Side-chain swaps in a nanobody against a bacterial nucleoside triphosphate pyrophosphatase

The target is a bacterial nucleoside triphosphate pyrophosphatase: MIIGADTIVAIDGKCLGKPKDKEEAASMLQLLSGKTHQVLTGVTIQSENRKETFYEQTEVTFWTLAQNEIDRYIETGEPLDKAGSYGIQGKGALFVQRIDGDYFSVVGLPIAKTVRVLETFGITPF

The starting nanobody, numbered sequentially along its chain, is: DVQLVESGGGSVQAGGSLRLSCAASGKTDDISVAGWFRQAPGKEREGVAAGFRYFDVTYYADSVKGRFTVSLDNAENTVYLQMNSLKPEDTALYYCAAGDPENPDLLSPEAYDYWGQGTQVTVSS

Structure prediction before any mutation:
Amino acid sequence: MIIGADTIVAIDGKCLGKPKDKEEAASMLQLLSGKTHQVLTGVTIQSENRKETFYEQTEVTFWTLAQNEIDRYIETGEPLDKAGSYGIQGKGALFVQRIDGDYFSVVGLPIAKTVRVLETFGITPF
Amino acid sequence: DVQLVESGGGSVQAGGSLRLSCAASGKTDDISVAGWFRQAPGKEREGVAAGFRYFDVTYYADSVKGRFTVSLDNAENTVYLQMNSLKPEDTALYYCAAGDPENPDLLSPEAYDYWGQGTQVTVSS
Repeated sequence: MIIGADTIVAIDGKCLGKPKDKEEAASMLQLLSGKTHQVLTGVTIQSENRKETFYEQTEVTFWTLAQNEIDRYIETGEPLDKAGSYGIQGKGALFVQRIDGDYFSVVGLPIAKTVRVLETFGITPF
Repeated sequence: DVQLVESGGGSVQAGGSLRLSCAASGKTDDISVAGWFRQAPGKEREGVAAGFRYFDVTYYADSVKGRFTVSLDNAENTVYLQMNSLKPEDTALYYCAAGDPENPDLLSPEAYDYWGQGTQVTVSS
């Protein structure tokens, strides 16, 4: 049994993956500042005989970010392995004004929906 | 390989409506984005509308917001462009495009690997 997930941040016709460096991370955060973006997560659950893929879409709204907030956050190192250059579980939570959708999808795995699909494979959490 | 075939173009008076269709065939499993572009005589090709195959997220050029709607029908491998309140300025050759880019600008031609041959839309005053 293998579970894979991939997350994309989309805004203004642009898709934002993981930043290559701190300069790209800053550019991504500047683009997200004061706007609503989409967090798009695809999940695949695979056994030897069966493969199921599903998708989750969540809206996230940022406060308007000052440049020094962005710079301080980038210096934590937290943005470099996150789509859109922020992590909602960590210090990036401070940028978030509102979420419409599944918080855990923004983290990287929509766990409630994943569990419901796993039940169709005979796997239950409790 | 993916093949894209547009249809639904034609002539219409200003204020009218048209619906463009784009049927995709071939190896479409890897396609994640689709969109519509247009090129008027003497102008560069411009992005009109685009969206993700598996998400309910769409983007529009400012010139068409509120008038045009893009939609994707995954069961039929078809992309639609509903064009309402048409203006003479909308006269152009309309192209369907599809791709699977890593970090695309969805209204930029560079995001797309496959293109249709185009369908003409003519809006008369």

All structures and outcomes here are expectations from a structure prediction model rather than measurements, and real binding may differ.

The first variant carries D56N in the binder's CDR2 loop, where Asp56 has a backbone hydrogen bond with target Gln57. It underperforms the starting design in silico, so the start remains the reference, the best design so far. The model cannot place the variant on the target with confidence. Asparagine is close to aspartate in shape, so the lost charge may matter, although a backbone bond does not explain why.

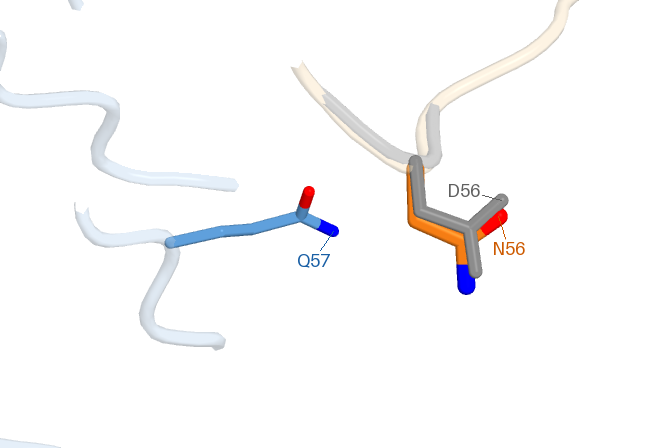
D56N beside target Gln57, with the old side chain in gray, the new one in orange and the target residue in blue. These views use one predicted model apiece and draw its polar contacts as dashes; the discussion ignores those that don't recur across predictions.

In CDR3, L106V shortens a leucine that rests against target Gly13 and shares a backbone-to-backbone hydrogen bond with it. This variant also underperforms in silico and is dropped. No reliable pose emerges. Valine branches close to the main chain and has less reach, which may leave this backbone pairing poorly supported.

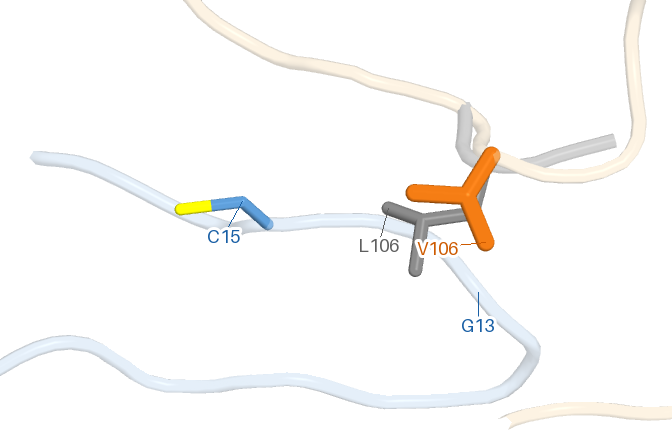
L106V with target Gly13 and Cys15.

The swaps V57T and Y59N come together. Binder Val57 contacts target Gln38 and Gln57, while binder Tyr59 lies over target Ile11, Asp12 and Gly13 and hydrogen-bonds to the Ile11 backbone. In silico, the pair underperforms the reference and is set aside. Its placement is uncertain. Both swaps remove nonpolar surface, a plausible cost that cannot be assigned to either alone.

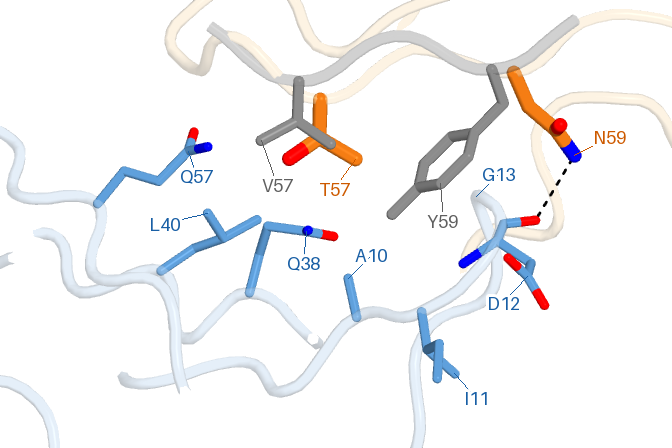
V57T and Y59N with target Ala10 to Gly13, Gln38, Leu40 and Gln57.

Y54H replaces a CDR2 tyrosine that leans against target Tyr55. The variant outperforms the start in silico and becomes the reference. Binder His54 keeps the contact with target Tyr55 and adds a hydrogen bond to it. The likely advantage is that histidine offers a flat packing surface with hydrogen-bonding nitrogens in the ring itself.

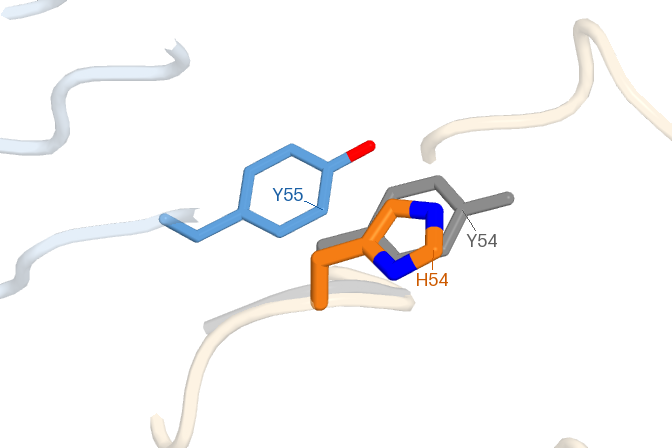
Y54H next to target Tyr55.

The next variant combines P104V and L106M in CDR3. Binder Pro104 touches target Cys15 and pairs with its backbone, and binder Leu106 pairs with the backbone of target Gly13. Together the swaps outperform the reference by a wide margin in silico, and both are carried forward. The backbone bonds persist, and Met106 lies against target Gly13 and Cys15, although Val104 lacks the proline's packing contact. Nearby, binder Asn103 gains hydrogen bonds to the backbones of target Cys15 and Lys18, and binder Glu102 meets target Gly17. Removing the proline ring may let the loop follow the target strand more closely, and flexible methionine may fit well against it, but the contributions are not separated.

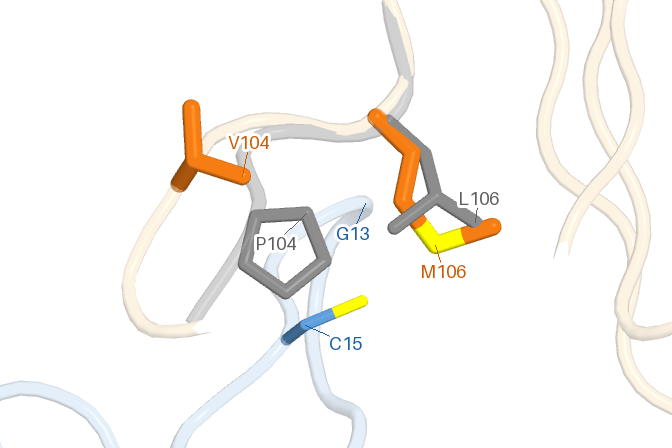
P104V and L106M with target Gly13 and Cys15, the old binder superimposed on the new pose.

F52I and F55W alter two aromatic residues in CDR2. Binder Phe52 contacts target Ala10, Cys15 and Leu40, and binder Phe55 sits among target Leu40, Thr41, Tyr55, Glu56 and Gln57. The result underperforms in silico and is not kept. Ile52 no longer reaches Ala10, while Trp55 extends to target Ile8 and bonds to the Glu56 backbone, and binder Met106 picks up target Lys14. However, binder Asp56 and Tyr59 lose their hydrogen bonds, and binder Val57 leaves target Gln38. The new shapes appear to win local contacts at the expense of their neighbors.

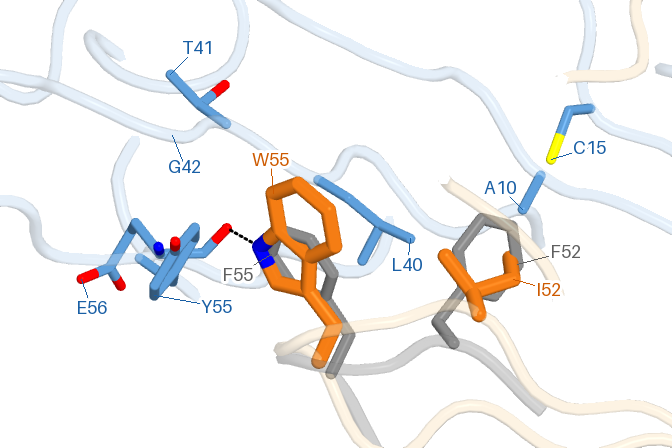
F52I and F55W among target Ala10, Cys15, Leu40, Thr41, Tyr55 and Glu56.

H54Y restores the original tyrosine in place of the histidine that touches and hydrogen-bonds to target Tyr55. In silico this reversal underperforms, so His54 stays. The tyrosine still contacts its partner but makes no hydrogen bond. Histidine is thus favored with either version of CDR3, which supports the idea that the bond is useful.

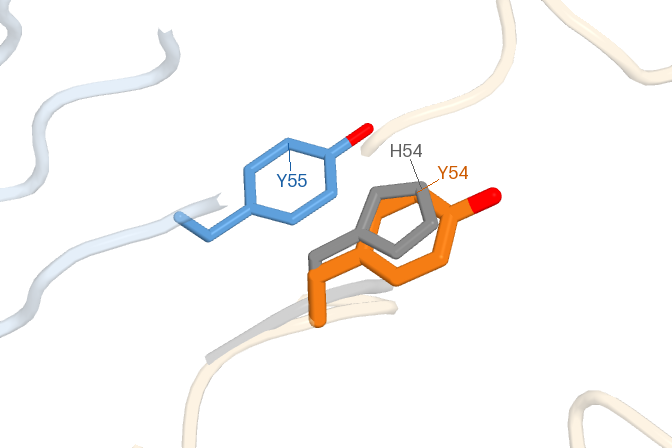
H54Y next to target Tyr55.

Another variant joins F52Y with H54A. The first adds a hydroxyl to the ring that contacts target Ala10, Cys15 and Leu40, and the second removes the ring that bonds to target Tyr55. It underperforms the reference heavily in silico and is discarded. The model finds no dependable arrangement for the complex. A hydroxyl may be unwelcome in that nonpolar patch, and alanine cannot replace the histidine's interactions, so either swap could be responsible.

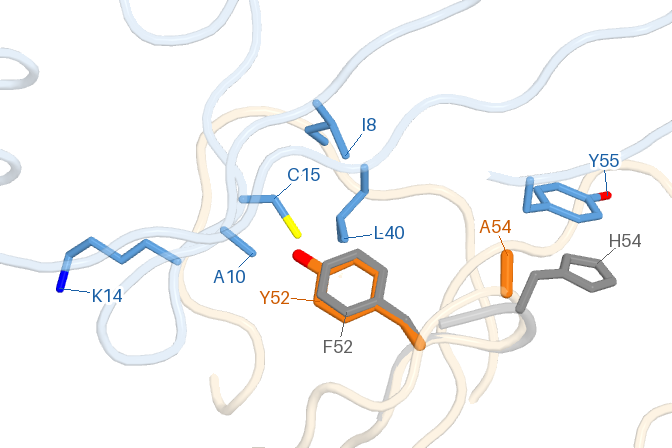
F52Y and H54A, overlaid on the earlier design's pose, with target Ile8, Ala10, Lys14, Cys15, Leu40 and Tyr55.

With H54W and F55H, the binder's hydrogen-bonding partner for target Tyr55 grows, while the phenylalanine spanning target Leu40, Thr41 and Tyr55 to Gln57 becomes smaller and more polar. This pair strongly underperforms in silico, leaving the reference unchanged. Trp54 preserves both the packing and the hydrogen bond, but His55 retains only target Leu40 and Tyr55, and binder Val57 loses a contact with Leu40. The pattern points to poorer filling at position 55, though a cost from the bulky tryptophan is not excluded.

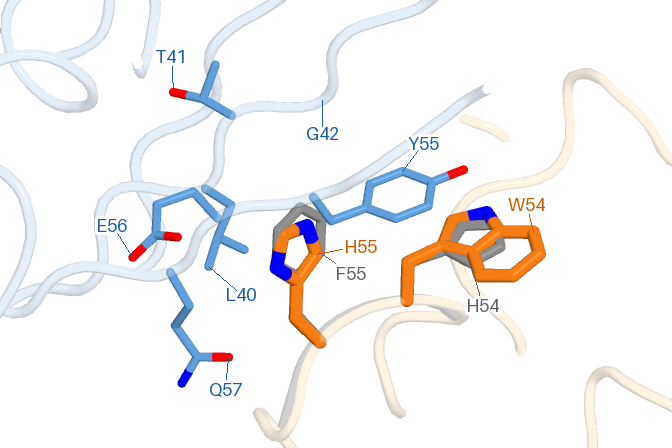
H54W and F55H with target Leu40 to Gly42 and Tyr55 to Gln57.

H54Y is next paired with V104W. In the reference, binder His54 bonds to target Tyr55, and binder Val104 pairs with the backbone of target Cys15. The combination underperforms by a large margin in silico and is rejected. Tyr54 again lacks the hydrogen bond, while Trp104 keeps the backbone pairing and gains nothing from its rings. Because the drop exceeds that of H54Y alone, tryptophan probably adds a penalty, which the contacts do not explain.

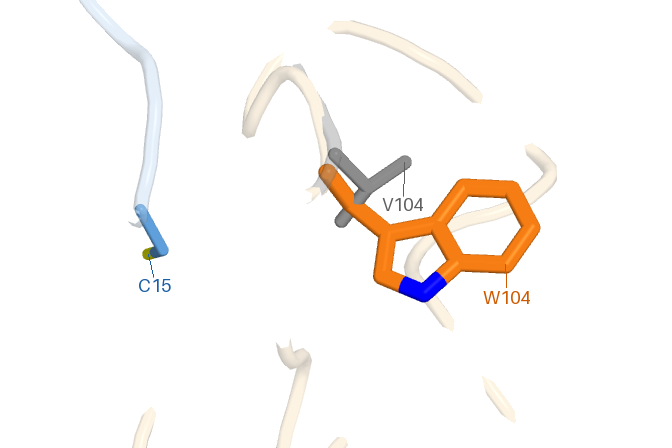
V104W beside target Cys15.

F55D puts a short, charged side chain where the binder's phenyl ring meets target Leu40, Thr41, Tyr55, Glu56 and Gln57. In silico, the swap greatly underperforms, and Phe55 is retained. The variant has no trustworthy pose. Aspartate probably fails to cover the nonpolar surface around target Leu40, and its charge would be costly to bury, particularly near target Glu56.

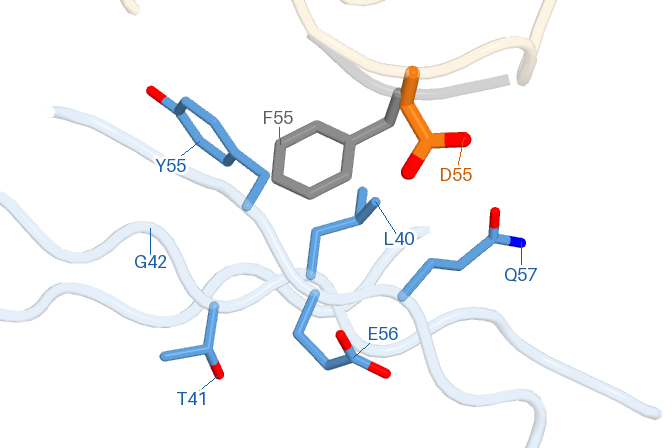
F55D with target Leu40 to Gly42 and Tyr55 to Gln57.

N103K changes the CDR3 asparagine that pairs backbone to backbone with target Cys15 and also bonds to the backbones of target Gly17 and Lys18. The lysine variant underperforms in silico and is not adopted. Lys103 forms a salt bridge with target Glu24, keeps the Lys18 bond and touches Gly17. The bonds to Cys15 and Gly17 disappear, as does the contact between binder Glu102 and target Gly17. The new charge pair seems to be worth less than a close fit to the target's main chain.

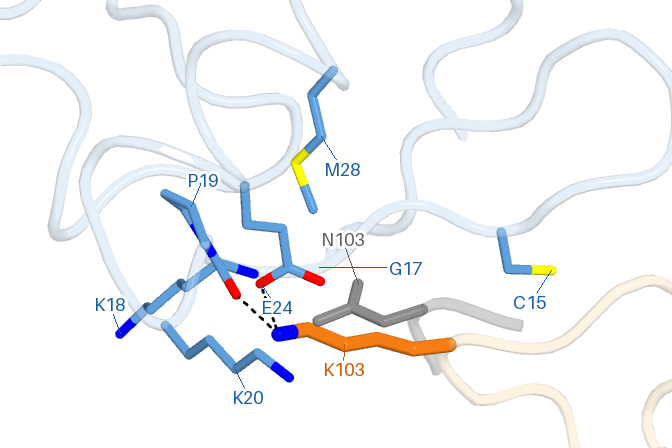
N103K with target Cys15, Gly17 to Lys20, Glu24 and Met28.

F55I is tested alongside D105E. Binder Phe55 covers the patch around target Leu40 and Tyr55, whereas binder Asp105 only grazes target Gly13 and Lys14. The variant underperforms severely in silico, and neither swap is kept. Ile55 contacts target Gln38, Leu40 and Gln57 but misses Thr41, Tyr55 and Glu56, and Glu105 remains marginal. Binder Phe52 and Val57 both lose target Leu40, and binder Tyr59 shifts its hydrogen bond from target Ile11 to Gly13. A salt bridge also appears between binder Asp29 and target Lys51. Loss of the flat ring is the likelier cause, in line with the other swaps at position 55, although it is not isolated here.

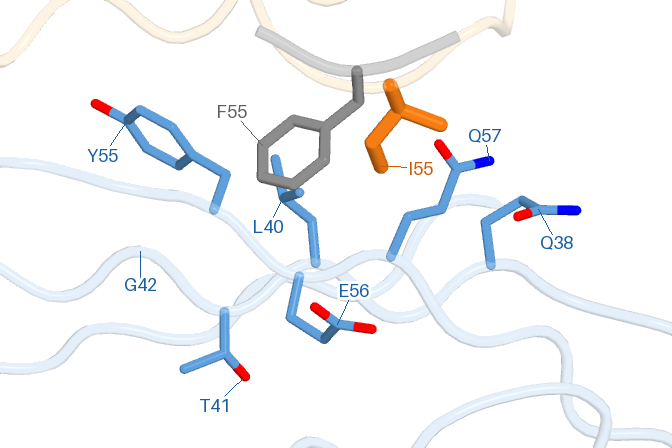
F55I with target Gln38, Leu40 to Gly42 and Tyr55 to Gln57.

In CDR1, D29Q neutralizes an aspartate that has no consistent target contact in the reference. The variant performs about level with the reference in silico and is not carried forward. Gln29 likewise finds no lasting partner, suggesting that this position contributes little to the interface.

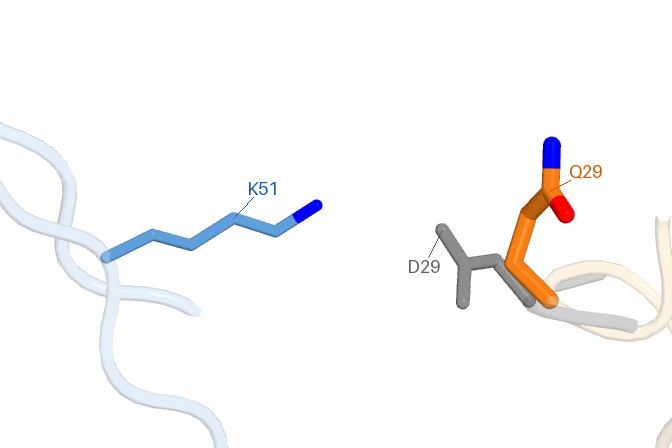
D29Q with target Lys51.

V57Y and D105H introduce rings into CDR2 and CDR3. Binder Val57 at this stage contacts target Gln38 and Leu40, and binder Asp105 lightly brushes target Gly13 and Lys14. In silico, the pair outperforms the reference and replaces it. Tyr57 lies against target Ala10 and Gln38 and hydrogen-bonds to the backbones of target Asp12 and Gly13. His105 also bonds to the Asp12 backbone and settles against Gly13 and Lys14. Binder Phe52 trades target Ala10 for Ile8, and binder Tyr59 loses its hold on target Ile11. Engaging the target's Asp12–Gly13 loop from both CDRs probably outweighs these losses, though neither swap can be credited alone.

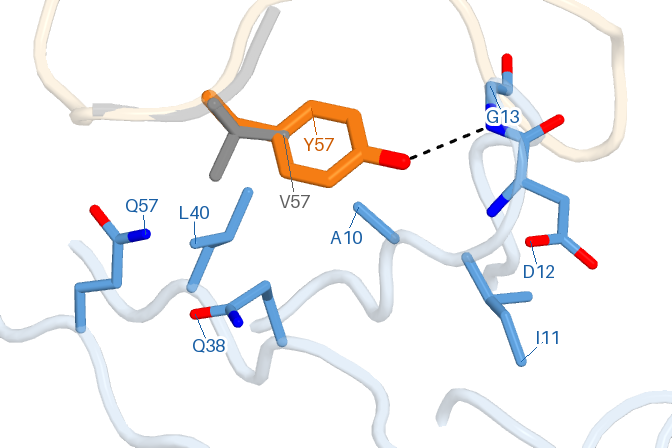
V57Y with target Ala10 to Gly13, Gln38, Leu40 and Gln57.

The best design overall carries Y54H, V57Y, P104V, D105H and L106M. It far outperforms the start in silico, and its interface is predicted with confidence. Its sequence is: DVQLVESGGGSVQAGGSLRLSCAASGKTDDISVAGWFRQAPGKEREGVAAGFRHFDYTYYADSVKGRFTVSLDNAENTVYLQMNSLKPEDTALYYCAAGDPENVHMLSPEAYDYWGQGTQVTVSS

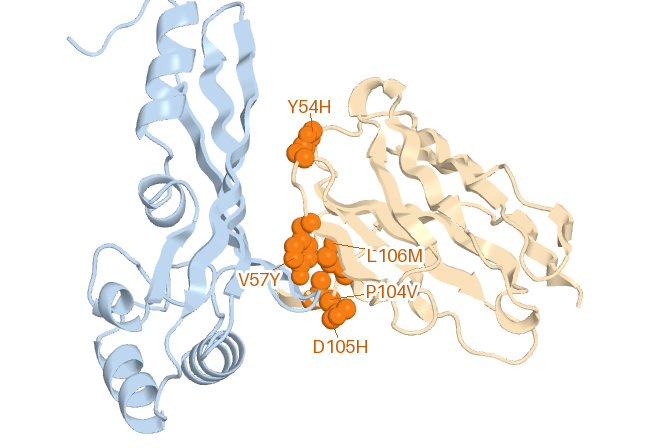
The whole final complex, with the target in pale blue, the binder in pale orange and the side chains that differ from the start as orange spheres.

The predictions favor a binder whose CDR2 covers the target's strands with well-fitted rings. Phenylalanine suits binder positions 52 and 55, both against target Leu40, and every variant that replaces Phe55 underperforms in silico. Position 54 favors histidine, which both touches and hydrogen-bonds to target Tyr55, and position 56 favors aspartate over asparagine. In CDR3, the predictions favor backbone pairing with target Gly13 and Cys15, supplied by Asn103 with the Val104 and Met106 pair. Polar rings at binder positions 57 and 105, tested together, add bonds to the backbone of the target's Asp12–Gly13 loop.

The swaps to avoid for predicted binding are aspartate at binder position 55, lysine at 103 and valine at 106. Combined swaps also argue, less directly, against tryptophan at 104, other shapes or added polarity at 52 and 55, and small polar residues at 57 and 59. On this target, a new salt bridge or a larger side chain appears to be a poor trade when it disturbs the existing ring packing or backbone hydrogen bonds.